The target was an EfeO-type cupredoxin-like domain-containing protein from Azospirillum.

Target sequence: MSAAASPTLAGDDPSFIIEFNDGTMSPQRLEVPADTRFELRLVNKGRTPAEFESLPLRKEKVLAPESESFMVIKGLDPGEYPFFDDFHPEAPPAVLVAK

Starting antibody Fv, numbered sequentially along each chain: VH: DVQLQESGPSLVKPSQTLSLTCSVTGDSVSSGIWSWIRKFPGNRLEYMGYVLTPRWKGYNPSLKSRISITRDTSKNQYYLDLNSVTTEDTATYYCANLQKAYWGQGTLVTVSA VL: DIVLTQSPATLSVTPGNSVSLSCRASQSVGIRLHWYQQKSHESPRLLIKYANFRESGIPSRFSGSGSGTDFTLSINSVETEDFGMYFCQQRTVDSWTFGGGTKLEIK

The two are predicted to dock like this:
């Protein structure tokens, strides 16, 4: 069972949130629109560093403890885009699903 | 484009402190992990350490008693201080952000009397 | 502390031939093993990240394989521009270390 985040409408682009907390990522499965520009907000609630790392997206962002950042994703072909937290390699990877 | 540039002395006497600056343009040192790496004669690379925030840093254990890495976000720079150097610290010093694959050009520092 | 042992120390090859470079870790690093090239008077250049993921702009003749403790960088049909030093690096949460390097030189 996976939790899907609802898009939030802020400014021009749909916005989606991924939360990190000292070795957990939520949601584990995030549905995003295919072929659409969107904002991905990255929130580290943990007391250790975290990293959004996605090889198929060729995107990374390091997050200091108790910090947040964002990135803009330009339209993705439909498919699955795994990501992981390189500061917590024991954590299960999560996936971004473009539909 | 992001550029990293090392600056500082090319010659340091034994027992002194080696101090280097990395000037960063095109990205902010307030975000990300900013590292120092050195290359010895004979082509061996050594990871020295990094700064992420003033309160979150990591140092190579072999250097832990002698190294300090700090940053100044208003100047968009970060720094290496290596105390009590010897001739074995002669190396080319690089600043880098390994996650983003940014490297400076390197600066040769010779430790000699 | 994780030690990376690269072999051979020097590898002589005629352009056009293929080579494999070895990196062995003293304990498992999973897939957190990266490969760099460094030519004379240049900064290191990232080739392969996370064992087998080629960095943007790196020619397809470079490939990586392995996991855990045993890793290989392969160069198919070596070109004259490929000669230089090759380093592996591991980046686990507690330790970031480089291997001793392999010098790739013309035969």
């Amino acid at each position: 069972m996976s939790a899907a985040a609802s898009p939030t409408l802020a400014g021009d682009d749909p916005s989606f949130i991924i939360e990190f907390n000292d070795g957990t990522m939520s949601p584990q499965r995030l549905e995003v629109p295919a072929d659409t520009r969107f904002e991905l907000r990255l929130v580290n609630k943990g007391r250790t560093p975290a990293e959004f790392e996605s090889l198929p997206l060729r995107k990374e962002k390091v997050l200091a403890p108790e910090s947040e950042s964002f990135m803009v994703i330009k339209g993705l072909d439909p498919g699955e885009y795994p990501f992981f937290d390189d500061f917590h390699p024991e954590a299960p990877p999560a996936v971004l699903v473009a539909k | 484009d992001v550029q990293l540039q090392e600056s500082g002395p090319s010659l340091v006497k034994p027992s002194q402190t080696l101090s280097l600056t990395c000037s960063v343009t095109g990205d902010s040192v307030s975000s990300g992990i900013w590292s120092w790496i050195r290359k010895f004669p004979g082509n061996r690379l050594e990871y020295m350490g990094y700064v992420l925030t003033p309160r979150w840093k990591g140092y190579n254990p072999s250097l832990k008693s002698r190294i300090s890495i700090t940053r100044d976000t208003s100047k968009n720079q970060y720094y290496l201080d290596l105390n009590s150097v010897t001739t074995e610290d002669t190396a080319t010093y690089y600043c880098a952000n390994l996650q983003k694959a940014y490297w400076g050009q390197g600066t040769l520092v010779t430790v000699s009397a | 502390d994780i030690v990376l042992t690269q072999s051979p120390a020097t590898l002589s090859v005629t352009p056009g031939n293929s080579v494999s470079l070895s990196c062995r870790a003293s304990q498992s690093v999973g897939i957190r093993l990266h490969w760099y090239q460094q030519k004379s008077h240049e900064s290191p250049r990232l080739l392969i990240k996370y064992a087998n993921f080629r960095e943007s702009g790196i020619p397809s003749r470079f490939s990586g394989s392995g996991s855990g403790t045993d890793f290989t960088l392969s160069i198919n049909s070596v070109e004259t521009e490929d000669f230089g030093m090759y380093f592996c690096q591991q980046r686990t949460v507690d330790s970031w270390t480089f291997g001793g390097g392999t010098k790739l030189e013309i035969k």

All structures and binding outcomes here are a model's predictions, not measurements.

## Step 1: VH L52->P and VL R32->W

With VH L52->P and VL R32->W applied, predicted binding fell far below that of the starting design, the first incumbent. VH L52, in CDR-H2, had rested against target P49 and A64. VL R32, in CDR-L1, had formed a salt bridge with target D86, hydrogen-bonded to its backbone and touched P89. The variant could not be placed reliably on the target, and the effects of the two substitutions could not be separated.

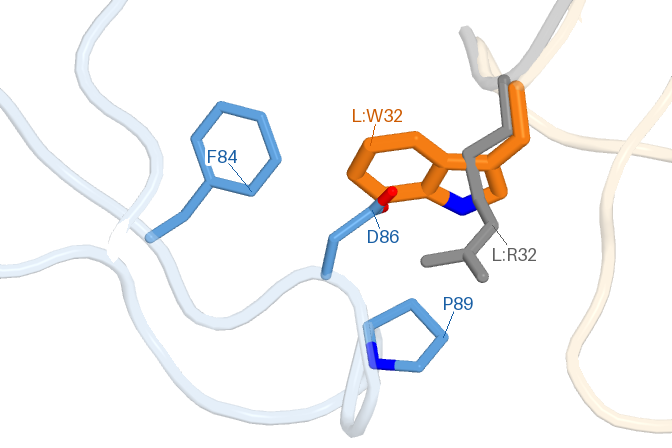
VL R32->W overlaid on the incumbent's pose near target F84, D86 and P89, with the old side chain gray, the new one orange and target residues blue. Each close-up shows one of several predicted models, with close polar atoms joined by dashes; the description keeps to bonds found in a majority of the models.

## Step 2: VL Y50->W and VL S56->T

The variant with VL Y50->W and VL S56->T looked like a far worse binder than the incumbent in the model. Both positions lie in CDR-L2. The tyrosine had hydrogen-bonded to target E53 and D86 while nestling against L55 and F84, and the serine had hydrogen-bonded to target R58. No dependable pose emerged. Tryptophan is bulkier than tyrosine and lacks its hydroxyl, a plausible problem, though the threonine may also have contributed.

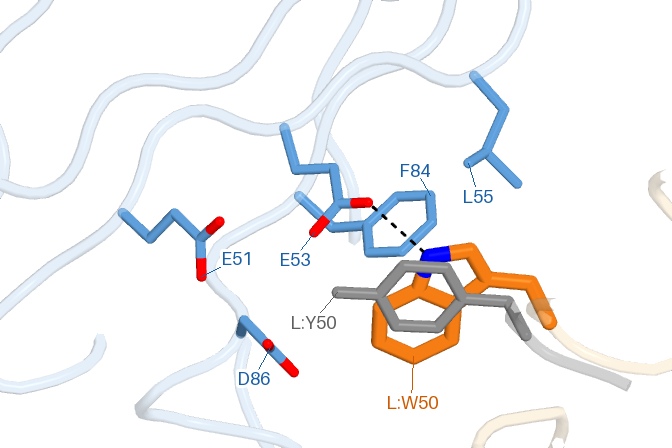
VL Y50->W beside target E51, E53, L55, F84 and D86.

## Step 3: VH L52->R

The VH L52->R variant was expected to bind far more weakly than the incumbent. Leucine had covered the small nonpolar patch formed by target P49 and A64. Arginine's contacts could not be established, but a long, charged side chain probably suited that surface poorly.

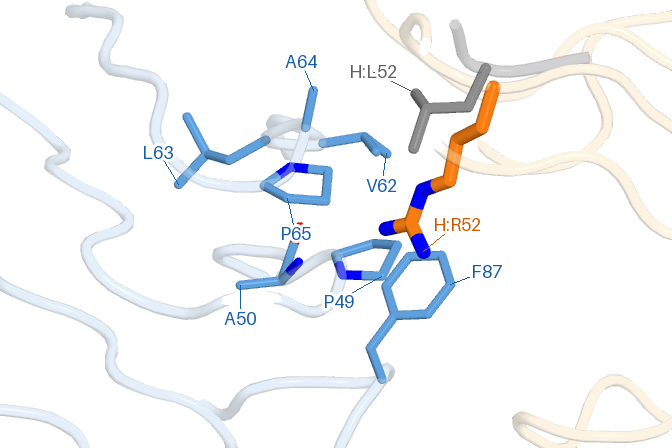
VH L52->R overlaid on the incumbent's pose, with target residues including P49, V62 and A64.

## Step 4: VH L52->M and VL K49->R

When VH L52->M and VL K49->R went ahead, the incumbent remained the better predicted binder. Methionine kept the contacts with target P49 and A64 and added V62. In the VL framework, K49 had only grazed target E53 and L55, whereas arginine settled against L55. The added contacts did not explain the decline, and neither substitution was tested alone.

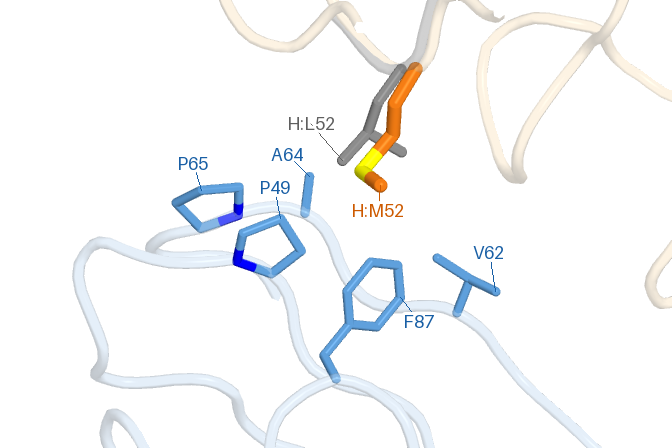
VH L52->M among target P49, V62, A64, P65 and F87.

## Step 5: VL R32->H

With VL R32->H applied, modelled binding was reduced. The arginine had paired with target D86, and the variant gave no trustworthy pose for comparison. Histidine is shorter and mostly uncharged at neutral pH, so it probably could not replace that salt bridge.

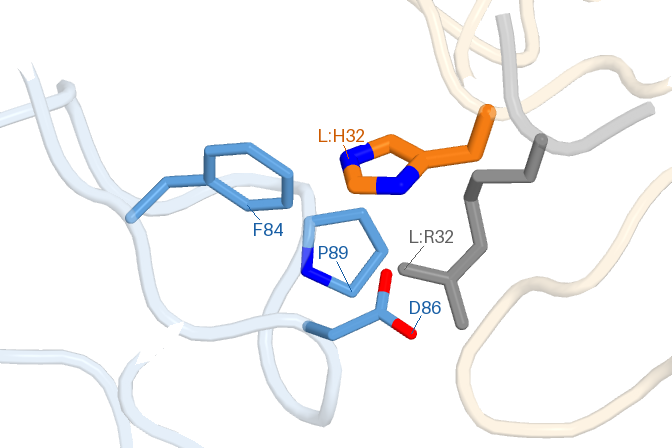
VL R32->H near target F84, D86 and P89.

## Step 6: VL R32->E

The VL R32->E variant looked like a much worse binder than the incumbent in the prediction. Its placement was uncertain, but it put a negative charge where a positive one had met target D86. Repulsion between the two acids would explain why glutamate fared worse than histidine.

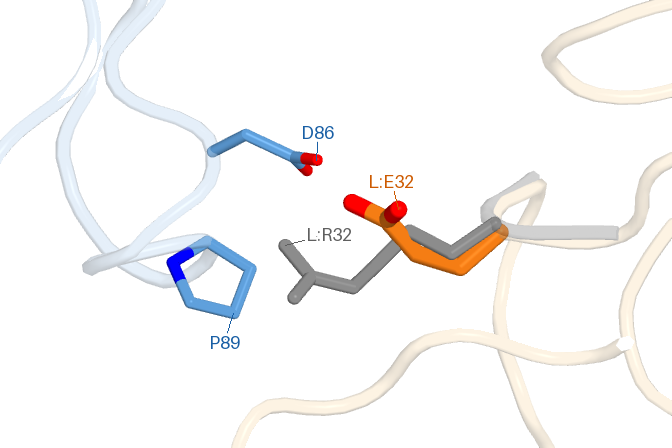
VL R32->E superimposed on the incumbent's pose beside target D86 and P89.

## Step 7: VH G32->W

Weaker binding than the incumbent's was expected of VH G32->W. This CDR-H1 glycine had only brushed target V62, and the model found no convincing arrangement with tryptophan. The large ring may have crowded the interface or disturbed the loop, but the contacts did not settle the cause.

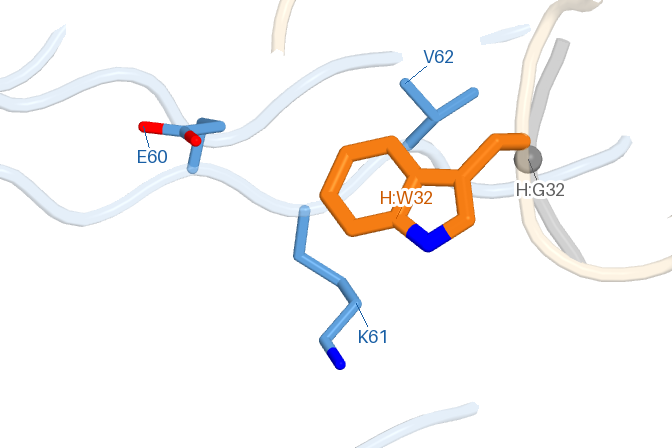
VH G32->W next to target E60, K61 and V62.

## Step 8: VL Y50->N

Once VL Y50->N was made, the incumbent was still the stronger computed binder. Tyrosine had combined hydrogen bonds to target E53 and D86 with packing against L55 and F84. The new contacts were unresolved. Asparagine can form hydrogen bonds too, but it likely lacked the reach and surface to do both jobs.

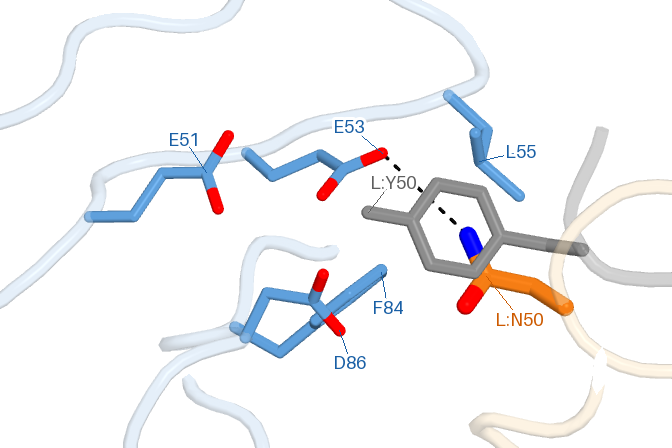
VL Y50->N with target E51, E53, L55, F84 and D86.

## Step 9: VH L52->R and VH T53->G

With VH L52->R and VH T53->G in place, predicted binding dropped sharply. The leucine had lain against target P49 and A64, while its CDR-H2 neighbor had scarcely reached A64. No reliable pose was found. Arginine alone had already done comparable harm, and any flexibility added by glycine did not rescue it.

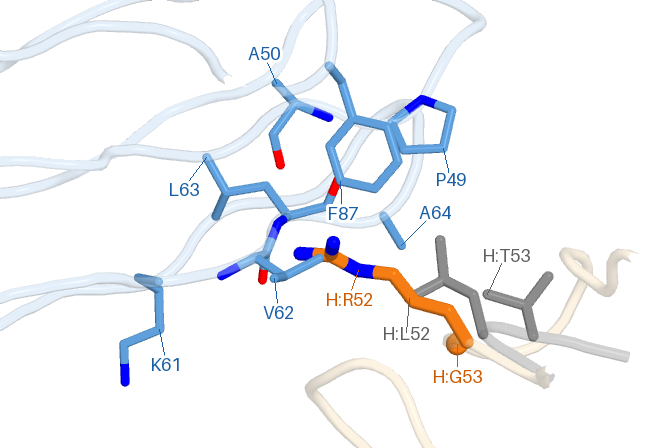
VH L52->R and VH T53->G overlaid on the incumbent's pose, with target residues including P49, V62 and A64.

## Step 10: VL F53->L

The VL F53->L variant came out of the model as a far poorer binder than the incumbent. This CDR-L2 phenylalanine had leaned on target L55 and R58, and where leucine would sit remained unclear. Hydrophobicity alone was apparently not enough. A flat aromatic ring can lie against both a leucine and an arginine in a way that a branched side chain may not reproduce.

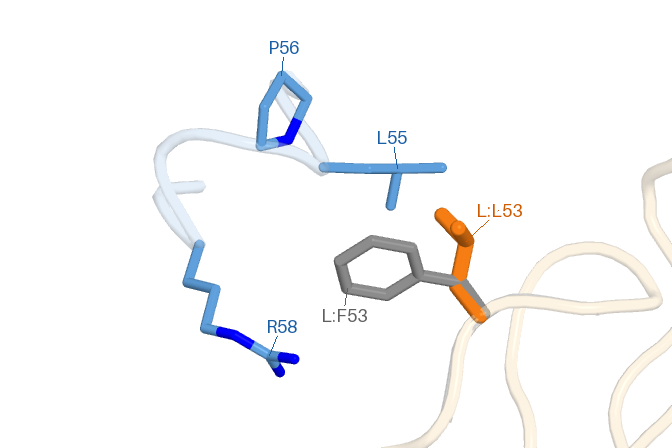
VL F53->L laid onto the incumbent's pose near target L55, P56 and R58.

## Step 11: VL Y50->L and VL S56->Q

The variant carrying VL Y50->L and VL S56->Q was expected to bind much more weakly than the incumbent. A leucine side chain cannot make tyrosine's hydrogen bonds to target E53 and D86, and glutamine may have been too long to preserve serine's bond to target R58. With two changes and no credible pose, neither could be singled out.

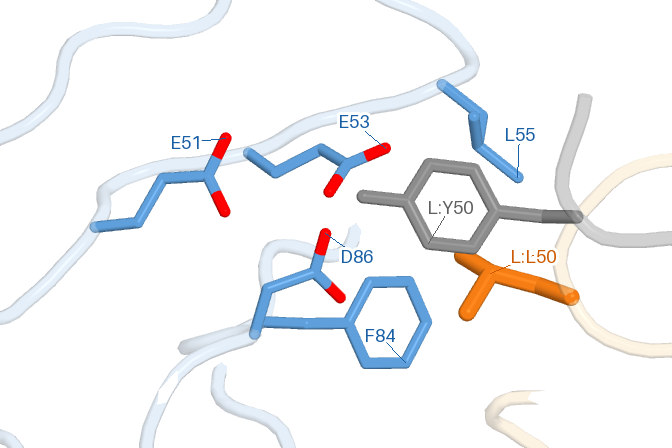
VL Y50->L beside target E51, E53, L55, F84 and D86.

## Step 12: VH G32->P and VL Y50->N

When VH G32->P and VL Y50->N went in together, the incumbent stayed ahead in predicted binding. Rigid proline replaced the flexible glycine near target V62, and asparagine again removed the ring that had reached target E53, L55, F84 and D86. The binding geometry was uncertain. Asparagine alone had produced a similar decline, leaving proline's effect unclear.

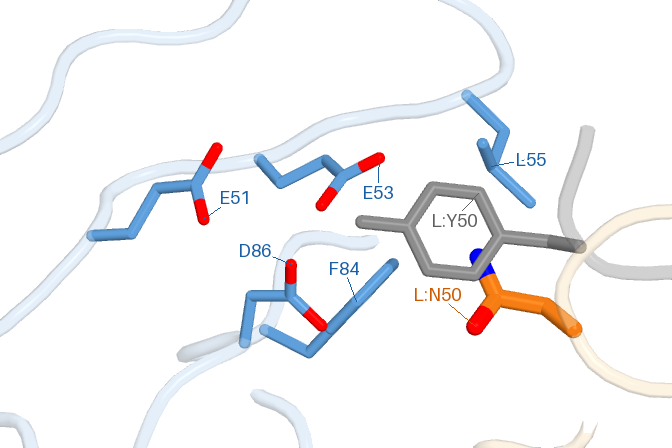
VL Y50->N near target E51, E53, L55, F84 and D86.

## Step 13: VH W56->Q and VL Y50->L

With VH W56->Q and VL Y50->L applied, computed binding was greatly reduced. VH W56, in CDR-H2, had covered target T48 and P49, while VL Y50 had hydrogen-bonded to target E53 and D86. The model could not position the variant with confidence. Losing an aromatic residue from each chain may have loosened two parts of the interface at once.

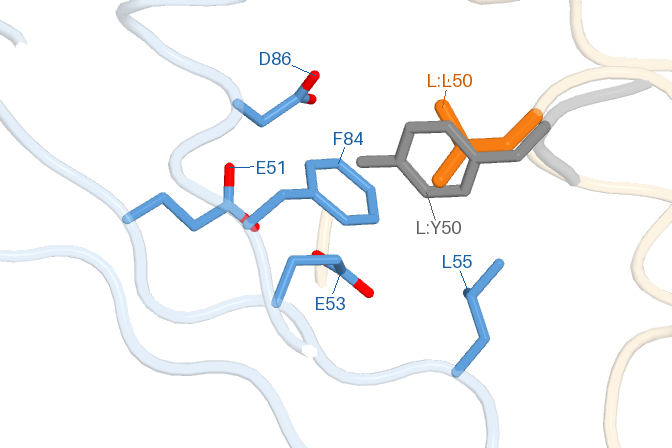
VL Y50->L superimposed on the incumbent's pose with target E51, E53, L55, F84 and D86.

## Step 14: VL V93->P

The VL V93->P variant looked like a far better binder than the incumbent in the model, and took its place. Valine at this CDR-L3 position had touched target F87. Proline kept that contact and also reached P89. Its compact ring plausibly fitted these nonpolar loop residues better, and its restricted backbone may have held CDR-L3 in a favorable shape.

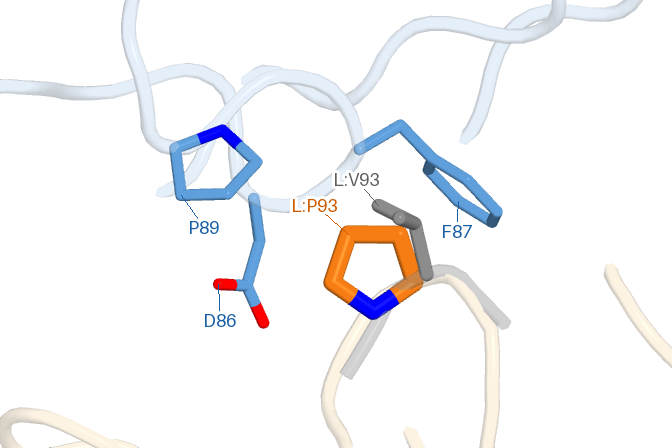
VL V93->P beside target D86, F87 and P89.

## Step 15: VH S31->E and VH I33->L

The variant adding VH S31->E and VH I33->L was expected to bind more tightly than the incumbent, and both CDR-H1 substitutions were carried forward with VL P93. Serine had made no lasting target contact, whereas glutamate formed a salt bridge with target K61 and a hydrogen bond to S69. Leucine retained isoleucine's contact with target F87 but lost the one with V62. The new polar contacts offered an attractive explanation, although neither substitution was tested separately.

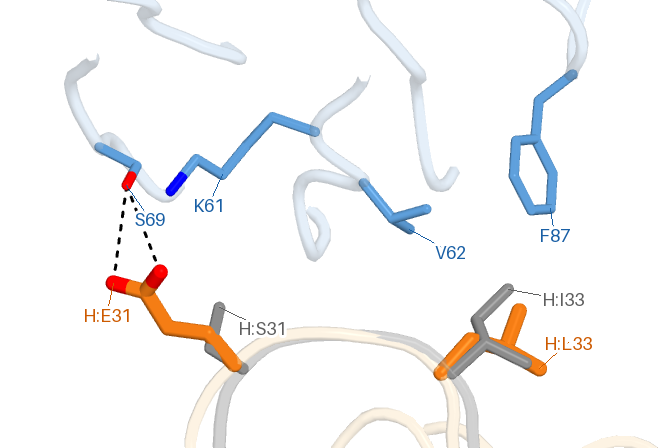
VH S31->E and VH I33->L with target K61, V62, S69 and F87.

## Step 16: VL Y50->D

When VL Y50->D went ahead, the new incumbent was by far the better predicted binder. Aspartate still touched target L55, but it set a negative charge close to E53 and D86, the acids to which tyrosine had hydrogen-bonded.

The changes spread further. VH E31 lost its bonds to target K61 and S69, and VH K100, in CDR-H3, lost its salt bridge with target E60. VL K49 paired with E60 instead, and VH L52 gained contact with target V62. Local repulsion may have shifted the whole interface.

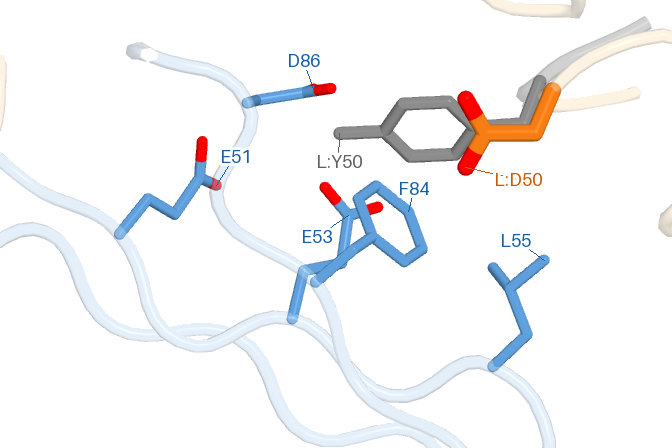
VL Y50->D among target E51, E53, L55, F84 and D86.

## Step 17: VL Y50->N and VL R54->E

With VL Y50->N and VL R54->E applied, predicted binding weakened. Asparagine kept a hydrogen bond to target E53 and contact with L55, but lost F84 and D86. Glutamate, also in CDR-L2, preserved the backbone hydrogen bond to target R58. Elsewhere, VH K100 lost its salt bridge with target E60, and VH L52 picked up target V62. The decline resembled that of asparagine alone in step 8, so the charge reversal need not have contributed.

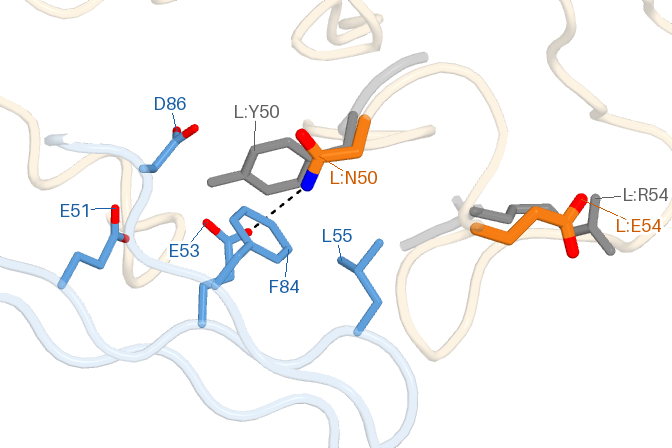
VL Y50->N and VL R54->E with target E51, E53, L55, F84 and D86.

## Step 18: VH V29->I and VL R54->L

The variant with VH V29->I and VL R54->L looked about level with the incumbent in predicted binding, and neither substitution was kept. VH position 29, in CDR-H1, had no steady hold on the target before or after. VL position 54 still hydrogen-bonded to target R58 through its backbone, which probably explained why such a different side chain was tolerated.

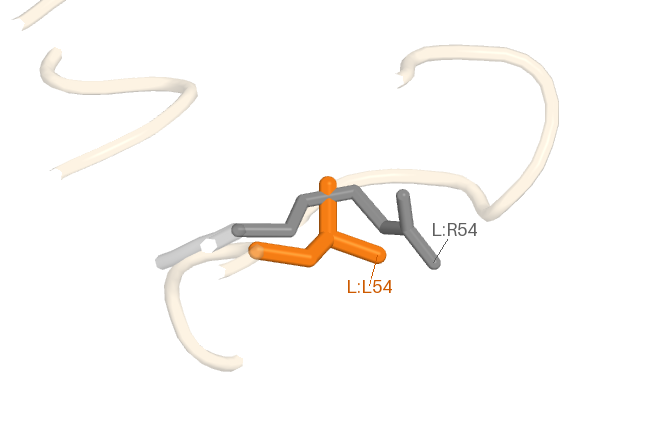
VL R54->L, with no target residue near enough to be drawn.

## The final design

The best design came from step 15. It combined VL V93->P, VH S31->E and VH I33->L, had a confidently modelled interface, and was predicted to bind far better than the starting antibody.

Final sequence: VH: DVQLQESGPSLVKPSQTLSLTCSVTGDSVSEGLWSWIRKFPGNRLEYMGYVLTPRWKGYNPSLKSRISITRDTSKNQYYLDLNSVTTEDTATYYCANLQKAYWGQGTLVTVSA VL: DIVLTQSPATLSVTPGNSVSLSCRASQSVGIRLHWYQQKSHESPRLLIKYANFRESGIPSRFSGSGSGTDFTLSINSVETEDFGMYFCQQRTPDSWTFGGGTKLEIK

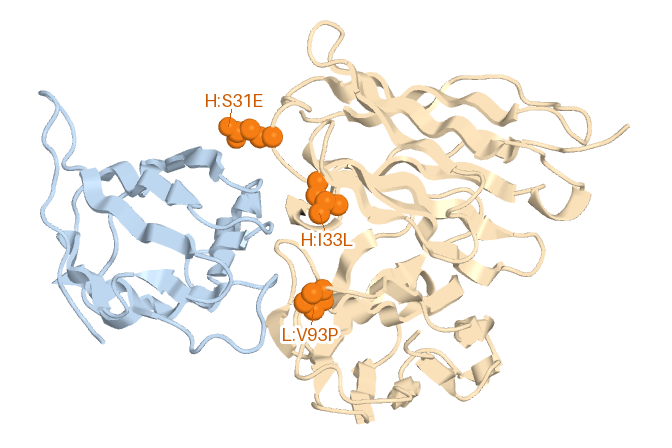
The whole final complex, with the target pale blue, the binder pale orange and side chains that differ from the start as orange spheres.

## What this target wants from a binder

The predictions favored aromatic side chains in CDR-L2. Tyrosine at VL 50 offered hydrogen bonds to target E53 and D86 together with a ring for L55 and F84, and every variant that replaced it fared worse. Phenylalanine at VL 53 covered target L55 and R58. That arginine also made hydrogen bonds with VL S56 and the backbone of VL 54, whose side chain seemed less important.

At the target loop bearing D86, F87 and P89, the model preferred arginine at VL 32 for the acid and proline at VL 93, the only isolated substitution that helped. In the final complex, that proline rested on target P89, while VH L33 covered target F87.

On VH, the favored design kept nonpolar L52 and W56 around target P49, set Q99 against target E60 and V62, and matched charges: VH K100 with target E60, and VH E31 with target K61. The benefit of VH E31 and L33 was seen only as a pair.

The predictions argued against acids at VL 32 or VL 50, arginine at VH 52, tryptophan at VH 32, and giving up either aromatic ring in CDR-L2.